The starting design is a nanobody modelled against a virulence factor domain-containing protein from Pseudomonadota, lying across a mostly helical surface and the strands beside it. All structures and binding effects described here are computed predictions, not experimental measurements.

Target sequence: MEKVIVCWRDVPAQVIIKHRRKRATVELSERFQKAIDKAAMRAGKADSDAYMEDWCRRSSPHAGVGSLEDIAKNVADSIESDYSDDVLSKMVADVGYRVR

Starting nanobody sequence: QVQLVESGGGLVQVGGSLRLSCVVSGSLFHISPVGWYRQAPGKRREMVADIFITGTAKYAGSVKGRFTISRDNAKKTSYLQMNNVKPEDTGVYYCRLMRAQSYWGQGTQVTVSS

Predicted structure:
């Protein structure tokens, strides 16, 4: 099965789990979109077309058990834990990139 | 599924006011920036105003100070208040919901008469 993370630059927004012809989608919490909005403003991407250019999809093979909805929720929960408010604030300062 | 329906267009005299509405169905409104665009005959569609979920708004220079974009999450609606309209404001006005991909309405005609 396939895991797709929909991002604006490095900031995740949505989890999609695909298997054969079925999919499950989970939206991340509102704080992710708030971070994206702030990062876009700092990056000078406030023009709508410029803003839309930086949306991207990151696909990878994924293994999990249970329904696609349960798998998508578990991935979303992991992302929610990995991206604390402090992490998102740093990403806003780095204009949407996660610098290591 | 996401559907956007614009309303409030029509005929307005130069110097007058008009309020456009964009009602969005589905669950994405409160997490999506909204834009208003317009297209005059024979011209490219252009951005008029954007409002982000943070409430921050951006305007095209030609409408700044005359138009106000707003959003109401409870009603899943974006408004474009058009004041002191000019002949160059004539065109079809579209709303756009922006999240990973764009969702567009069918448009509403605004005609400014002298």
């Amino acid at each position: 099965m396939e895991k797709v993370i929909v991002c604006w630059r490095d900031v995740p927004a949505q989890v999609i789990i695909k298997h054969r012809r079925k999919r499950a989608t989970v939206e991340l919490s509102e704080r992710f979109q708030k971070a994206i909005d702030k990062a876009a403003m700092r990056a000078g991407k406030a023009d709508s077309d410029a803003y839309m250019e930086d949306w991207c999809r990151r696909s990878s093979p994924h293994a999990g058990v249970g329904s696609l909805e349960d798998i998508a929720k578990n991935v979303a929960d992991s992302i929610e834990s990995d991206y604390s408010d402090d992490v998102l604030s740093k990403m806003v300062a780095d204009v949407g990139y996660r610098v290591r | 599924q996401v559907q956007l329906v614009e309303s409030g267009g029509g005929l307005v005299q130069v110097g007058g006011s008009l309020r456009l509405s964009c009602v969005v169905s589905g669950s994405l409104f409160h997490i999506s920036p909204v834009g208003w665009y317009r297209q005059a005959p024979g011209k490219r569609r252009e951005m008029v105003a954007d409002i982000f979920i943070t409430g921050t708004a951006k305007y095209a220079g030609s409408v700044k100070g005359r138009f106000t974009i707003s959003r109401d999450n409870a009603k899943k609606t974006s408004y474009l208040q058009m004041n002191n309209v000019k002949p160059e404001d004539t065109g079809v006005y579209y709303c756009r919901l922006m999240r990973a991909q764009s969702y567009w309405g069918q448009g509403t005609q605004v005609t400014v008469s002298s």

Residues are numbered sequentially along each chain, not by an antibody scheme. In CDR1, Leu28 and Ile31 rest on target Glu27, and Pro33 on target Tyr51. In CDR2, Phe52 lies against target Asp37, Met41, Ala46 and Tyr51, while the backbone of Ile53 and Thr54 hydrogen-bonds to that aspartate. Binder Tyr37 and Asp50 bond to target Ser48. From CDR3, Arg96 pairs with target Asp49, Met98 covers target Ser48 and Met52, and Arg99 reaches target Ala13, Glu27 and Gln33. Each nanobody mutant is compared with the parent sequence, the best design up to that point.

Changing isoleucine 53 to threonine is predicted to be harmful. The isoleucine lay against target Gln33 and Lys34. Threonine gives up that packing and adds hydrogen bonds to target Lys34 and Asp37, but neighbouring binder Thr54 loses its hold on Asp37. In this setting, the new bonds apparently do not repay the losses.

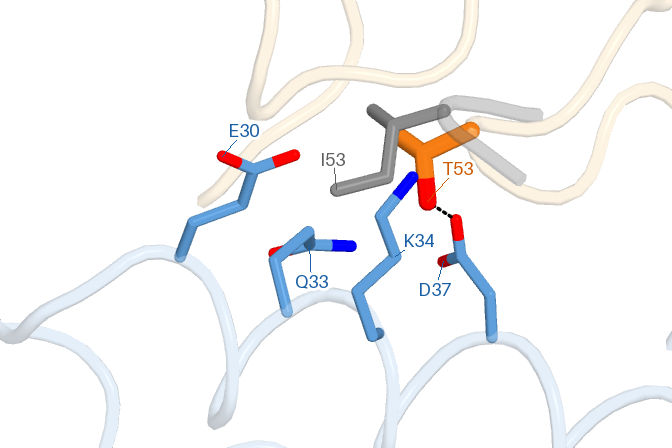
Isoleucine 53 to threonine, with the old side chain in gray, the new one in orange, and target Glu30, Gln33, Lys34 and Asp37 in blue. Only one of the repeated predictions is pictured each time, with dashes for its possible hydrogen bonds; the description keeps to bonds found in a majority of the models.

With histidine 30 to asparagine, isoleucine 53 to threonine, threonine 56 to valine and glutamine 101 to aspartate together, the modelled interface improves. Thr53 makes the same trade as before, and Asn30 stays marginal. Val56 offers target Met41 a wholly nonpolar partner, and Asp101 forms a salt bridge with target Arg57, although binder Arg96 loses its bridge to Asp49. No single mutation can be credited, and all four enter the parent sequence.

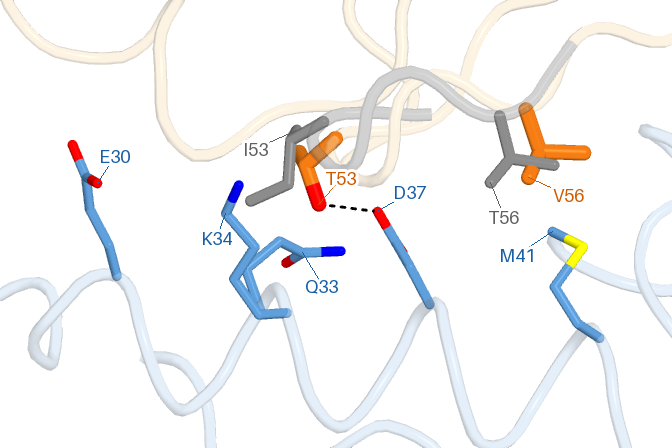
Isoleucine 53 to threonine and threonine 56 to valine, near target Gln33, Lys34, Asp37 and Met41.

Lysine 58 to isoleucine is predicted to be helpful and is carried forward. Both side chains in this CDR2 position touch target Ala46, so the contacts alone do not explain the gain. A compact hydrocarbon may suit the alanine's methyl group better than a flexible, charged chain.

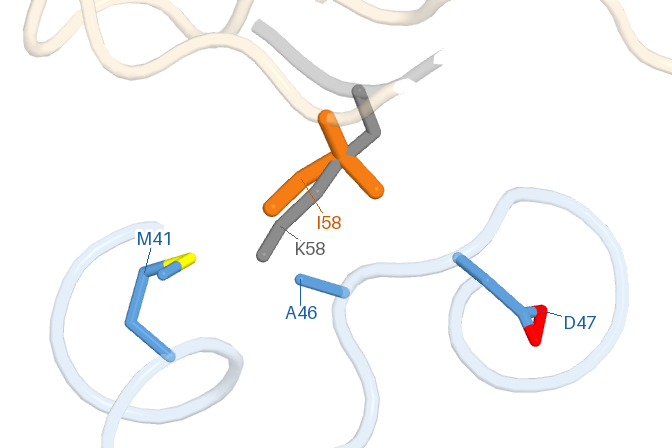
Lysine 58 to isoleucine, beside target Met41, Ala46 and Asp47.

When aspartate 50 to tyrosine, isoleucine 58 to methionine and aspartate 101 to glutamine are combined, the modelled interface deteriorates. The large Tyr50 reaches the backbone of target Lys45 and Ala46 but drops the aspartate's hydrogen bonds to target Ser48. Met58 still touches Ala46, while neutral Gln101 cannot keep the salt bridge to target Arg57. Either polar loss could contribute.

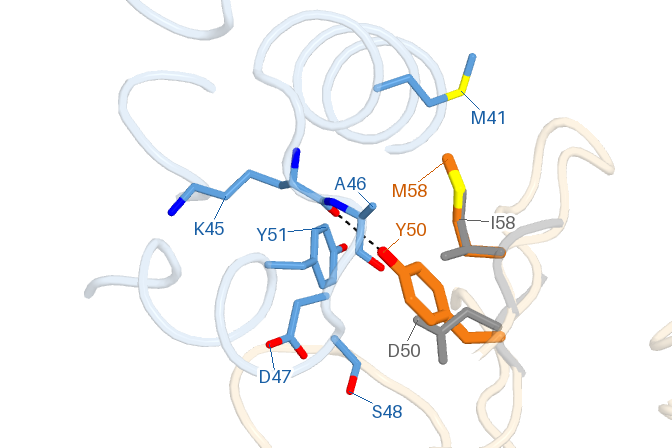
Aspartate 50 to tyrosine and isoleucine 58 to methionine, near target Lys45, Ala46, Asp47 and Ser48.

Proline 33 to isoleucine, on its own, is predicted to be harmful. Isoleucine takes over the proline's contact with target Tyr51, but binder Phe52 and Met98 both come off that ring, and binder Leu28 leaves target Glu27. New contacts appear with target Gln33, Asp37 and Trp55, yet they seem not to offset the disturbed packing.

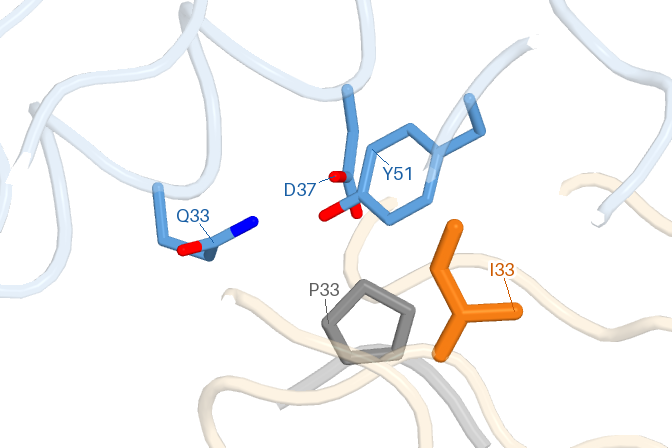
Proline 33 to isoleucine, with target Gln33, Asp37 and Tyr51.

The next mutant carries threonine 53 to valine, alanine 57 to isoleucine, methionine 98 to isoleucine and aspartate 101 to leucine, and is predicted to be very harmful. Valine resembles threonine in shape but has no hydroxyl for target Asp37. The shorter Ile98 no longer reaches target Ser48, and Leu101 merely leans on target Arg57 where there was a salt bridge. Ile57 makes no lasting contact. These losses may add up, but their shares are unknown.

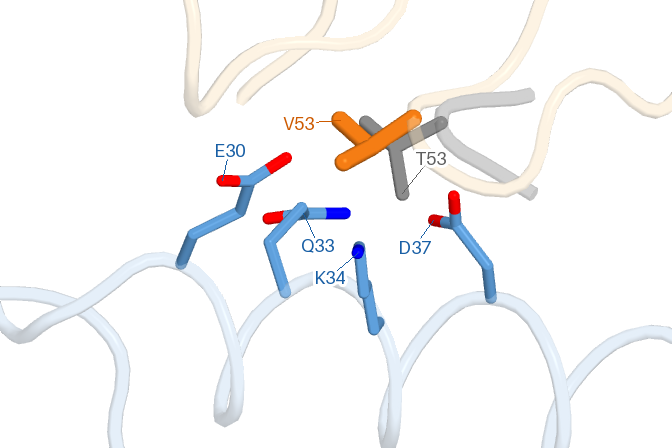
Threonine 53 to valine, beside target Gln33, Lys34 and Asp37.

In CDR1, leucine 28 to lysine, asparagine 30 to lysine and isoleucine 31 to tyrosine are together predicted to be harmless but bring no gain, so the parent sequence stays. The lysines form salt bridges with target Glu27 and Glu30, and Tyr31 covers the same glutamates as the isoleucine did. Binder Arg99 loses its bond to target Gln33. Exposed charge pairs often gain little over contact with water, which may apply here.

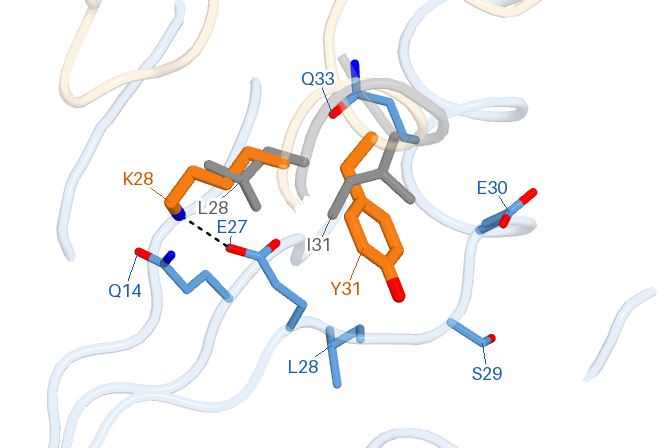
Isoleucine 31 to tyrosine and leucine 28 to lysine, facing target Glu27, Glu30 and Gln33.

Combining proline 33 to isoleucine, alanine 57 to isoleucine and serine 102 to leucine improves the modelled interface, and this mutant becomes the parent sequence. Ile33 now touches target Asp37 as well as Tyr51, and this time binder Met98 stays on the ring. Leu102 gives target Met52 a hydrophobic partner where serine hardly reached, while Ile57 still has no stable contact. Binder Arg96 gains a hydrogen bond to target Ser48 as binder Asp50 loses one. Since Ile33 alone was unfavorable, the gain presumably depends on one or both accompanying mutations.

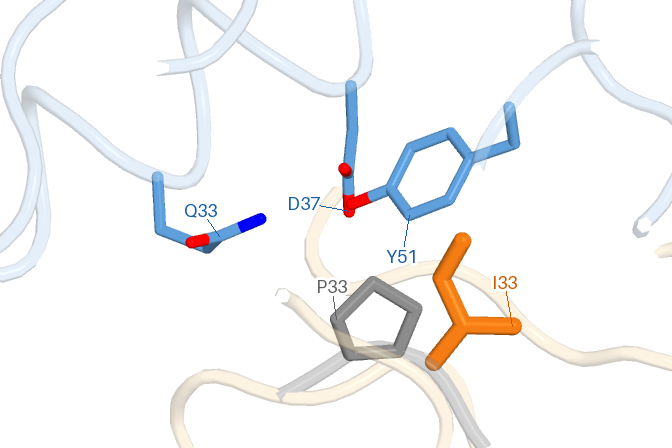
Proline 33 to isoleucine, shown with target Gln33, Asp37 and Tyr51.

Isoleucine 33 to valine, phenylalanine 52 to leucine, isoleucine 58 to tyrosine and arginine 99 to alanine are jointly predicted to be very harmful. The mutant cannot be placed reliably on the target, so its contacts are unknown. In the parent sequence, Phe52 spans target Asp37, Met41 and Ala46, and Arg99 links target Ala13, Glu27, Gln33 and Trp55. Removing both the ring and the long, charged arm is a plausible cause, though neither is tested alone.

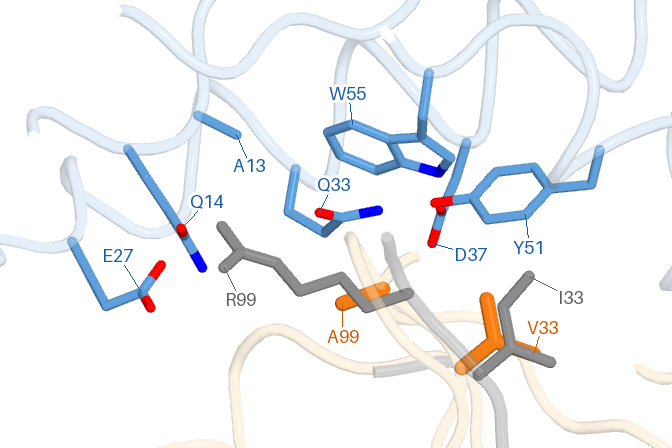
Arginine 99 to alanine and isoleucine 33 to valine, with target Ala13, Glu27, Gln33, Tyr51 and Trp55.

With asparagine 30 to serine, isoleucine 33 to valine, aspartate 101 to threonine and leucine 102 to methionine, the modelled interface is essentially unchanged, and the parent sequence is kept. Ser30 hydrogen-bonds to target Glu30. The smaller Val33 loses target Asp37 but keeps Tyr51, which binder Phe52 touches again. Met102 preserves the hydrophobic contact with target Met52, and Thr101 replaces an aspartate that by now only grazes the target.

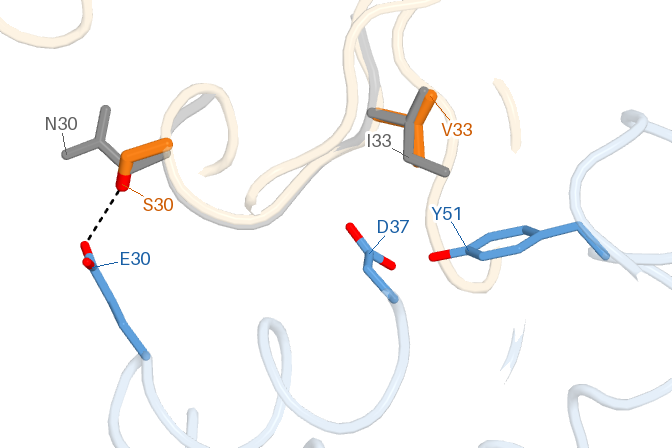
Isoleucine 33 to valine and asparagine 30 to serine, near target Glu30, Asp37 and Tyr51.

The modelled interface deteriorates sharply with asparagine 30 to threonine, threonine 53 to leucine and leucine 102 to serine. Position 30 remains peripheral. Leu53 packs against target Gln33 and Lys34 but cannot make the side-chain bond to Asp37, and Ser102 largely uncovers target Met52. Binder Ile31 and Ile33 also lose contacts, suggesting that CDR1 sits less snugly.

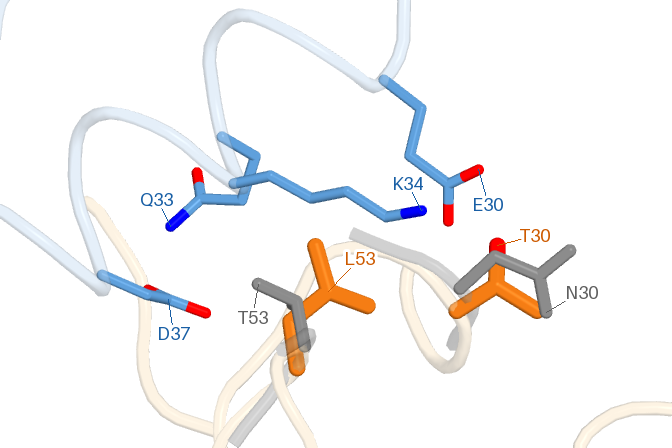
Threonine 53 to leucine and asparagine 30 to threonine, beside target Glu30, Gln33, Lys34 and Asp37.

Aspartate 101 to asparagine is predicted to be harmless, with no benefit, and is not adopted. The aspartate only brushes target Met52 and Arg57, and the asparagine only Met52. With no steady salt bridge to lose in this parent sequence, the charge appears dispensable.

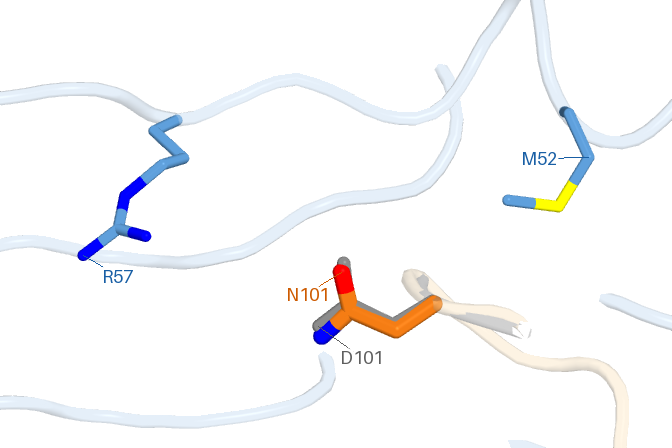
Aspartate 101 to asparagine, near target Met52 and Arg57.

A CDR3 mutant with arginine 96 to glutamine, alanine 100 to valine and leucine 102 to isoleucine is predicted to be very harmful. The nanobody shifts on the target, and these positions lose their respective contacts with target Ser48, Trp55 and Met52. Binder Arg99 also releases the backbone of target Ala13. The shorter residue at 96 or the extra branching near the backbone at 100 and 102 could be responsible.

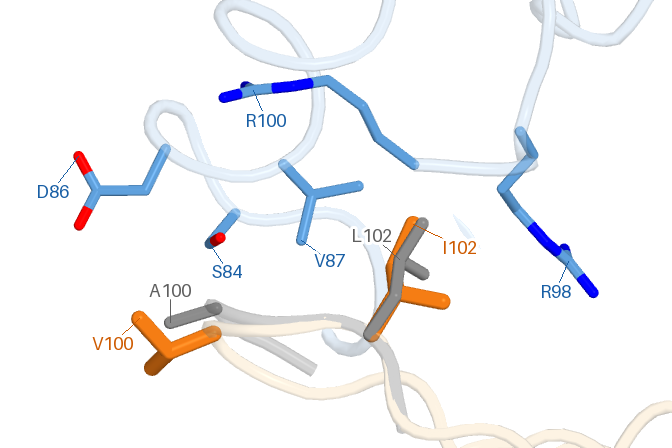
Alanine 100 to valine and leucine 102 to isoleucine, with the old binder laid onto the new pose, and target Ser84, Asp86, Val87, Arg98 and Arg100.

Under asparagine 30 to serine, threonine 53 to valine and methionine 98 to isoleucine, the modelled interface deteriorates markedly. Ser30 finds no partner this time. Val53 lacks the hydroxyl bond to target Asp37, and both Ile98 and binder Tyr37 lose target Ser48. Val53 and Ile98 also appeared together in an earlier, strongly disfavored mutant, which casts suspicion on the pair without separating them.

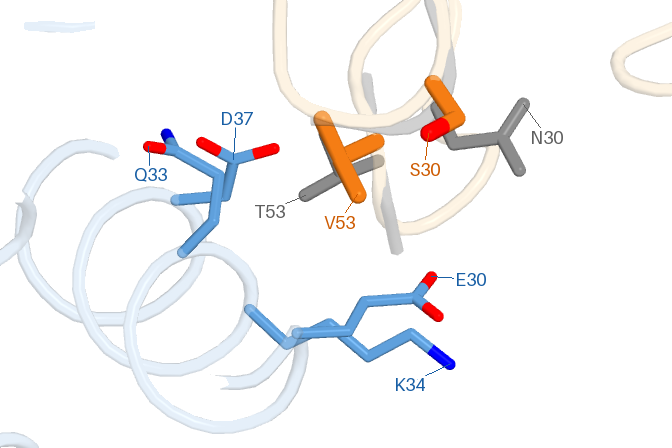
Threonine 53 to valine and asparagine 30 to serine, with target Glu30, Gln33, Lys34 and Asp37.

Asparagine 30 to tyrosine, isoleucine 33 to phenylalanine and arginine 96 to histidine are predicted to be very harmful as a set. No dependable binding arrangement emerges, so any explanation is tentative. Phenylalanine may be too bulky for the space by target Asp37 and Tyr51, and histidine may be too short to bond to target Ser48.

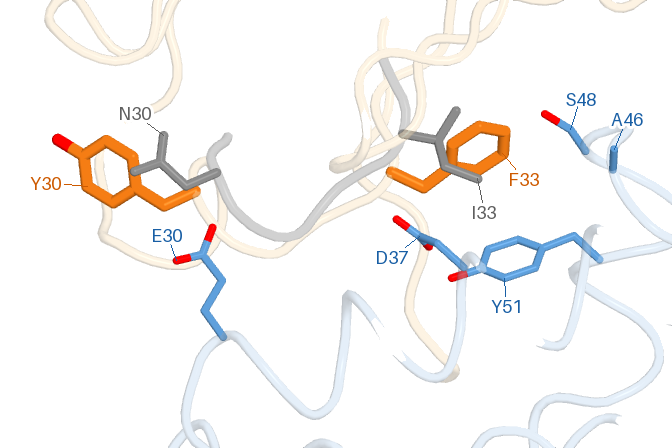
Isoleucine 33 to phenylalanine and asparagine 30 to tyrosine, with target Glu30, Asp37, Ser48 and Tyr51.

Arginine 96 to leucine is predicted to be harmful. The hydrogen bond to target Ser48 disappears, and leucine finds nothing to hold in its place. Binder Asp101 regains its salt bridge to target Arg57, but not to any net benefit. This isolated mutation suggests that the position needs a long, polar side chain.

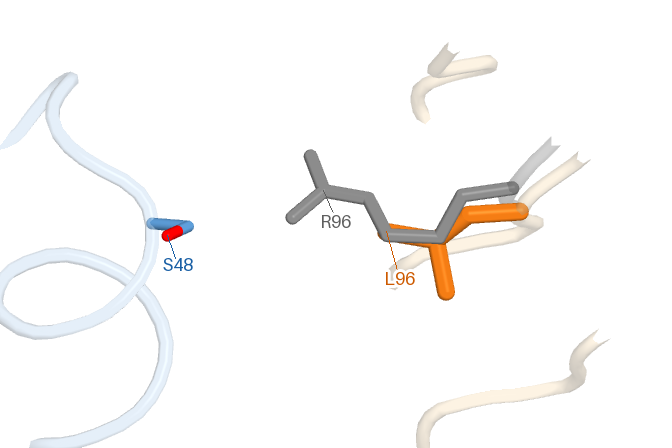
Arginine 96 to leucine, beside target Ser48.

The best design overall is the parent sequence established by the Ile33, Ile57 and Leu102 mutant, which also carries Asn30, Thr53, Val56, Ile58 and Asp101. Its modelled interface is much improved over the start and is predicted with confidence.

Final nanobody sequence: QVQLVESGGGLVQVGGSLRLSCVVSGSLFNISIVGWYRQAPGKRREMVADIFTTGVIIYAGSVKGRFTISRDNAKKTSYLQMNNVKPEDTGVYYCRLMRADLYWGQGTQVTVSS

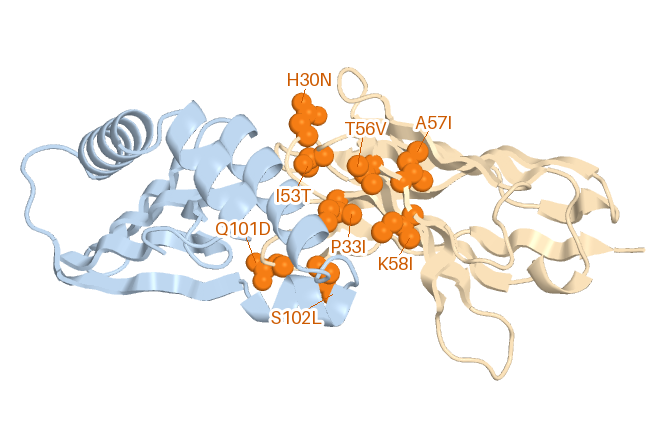
The whole final complex, with the target in pale blue, the binder in pale orange, and side chains that differ from the start as orange spheres.

Against this target, the predictions favor hydrophobic packing framed by well-placed polar groups. On the nonpolar side, binder Phe52 and Val56 cover target Met41, a medium-sized aliphatic residue at 33 and Met98 meet target Tyr51, and leucine or methionine at 102 lies on target Met52. Isoleucine is preferred to lysine at 58, and the small Ala100 fits against target Trp55. On the polar side, binder Arg96 and Tyr37 bond to target Ser48, Arg99 ties together target Ala13, Glu27 and Gln33, and Thr53 offers target Asp37 a hydroxyl. Thr53 and Ile33 are favored only alongside other mutations.

The predictions argue against replacing Arg96 and, less directly because the mutations came in groups, against removing Phe52 or Arg99, putting an aromatic ring at 33, returning to a nonpolar residue at 53, or adding branched side chains at 98 and 100. Positions 30 and 101 appear more tolerant, and extra positive charge in CDR1 brings no predicted gain.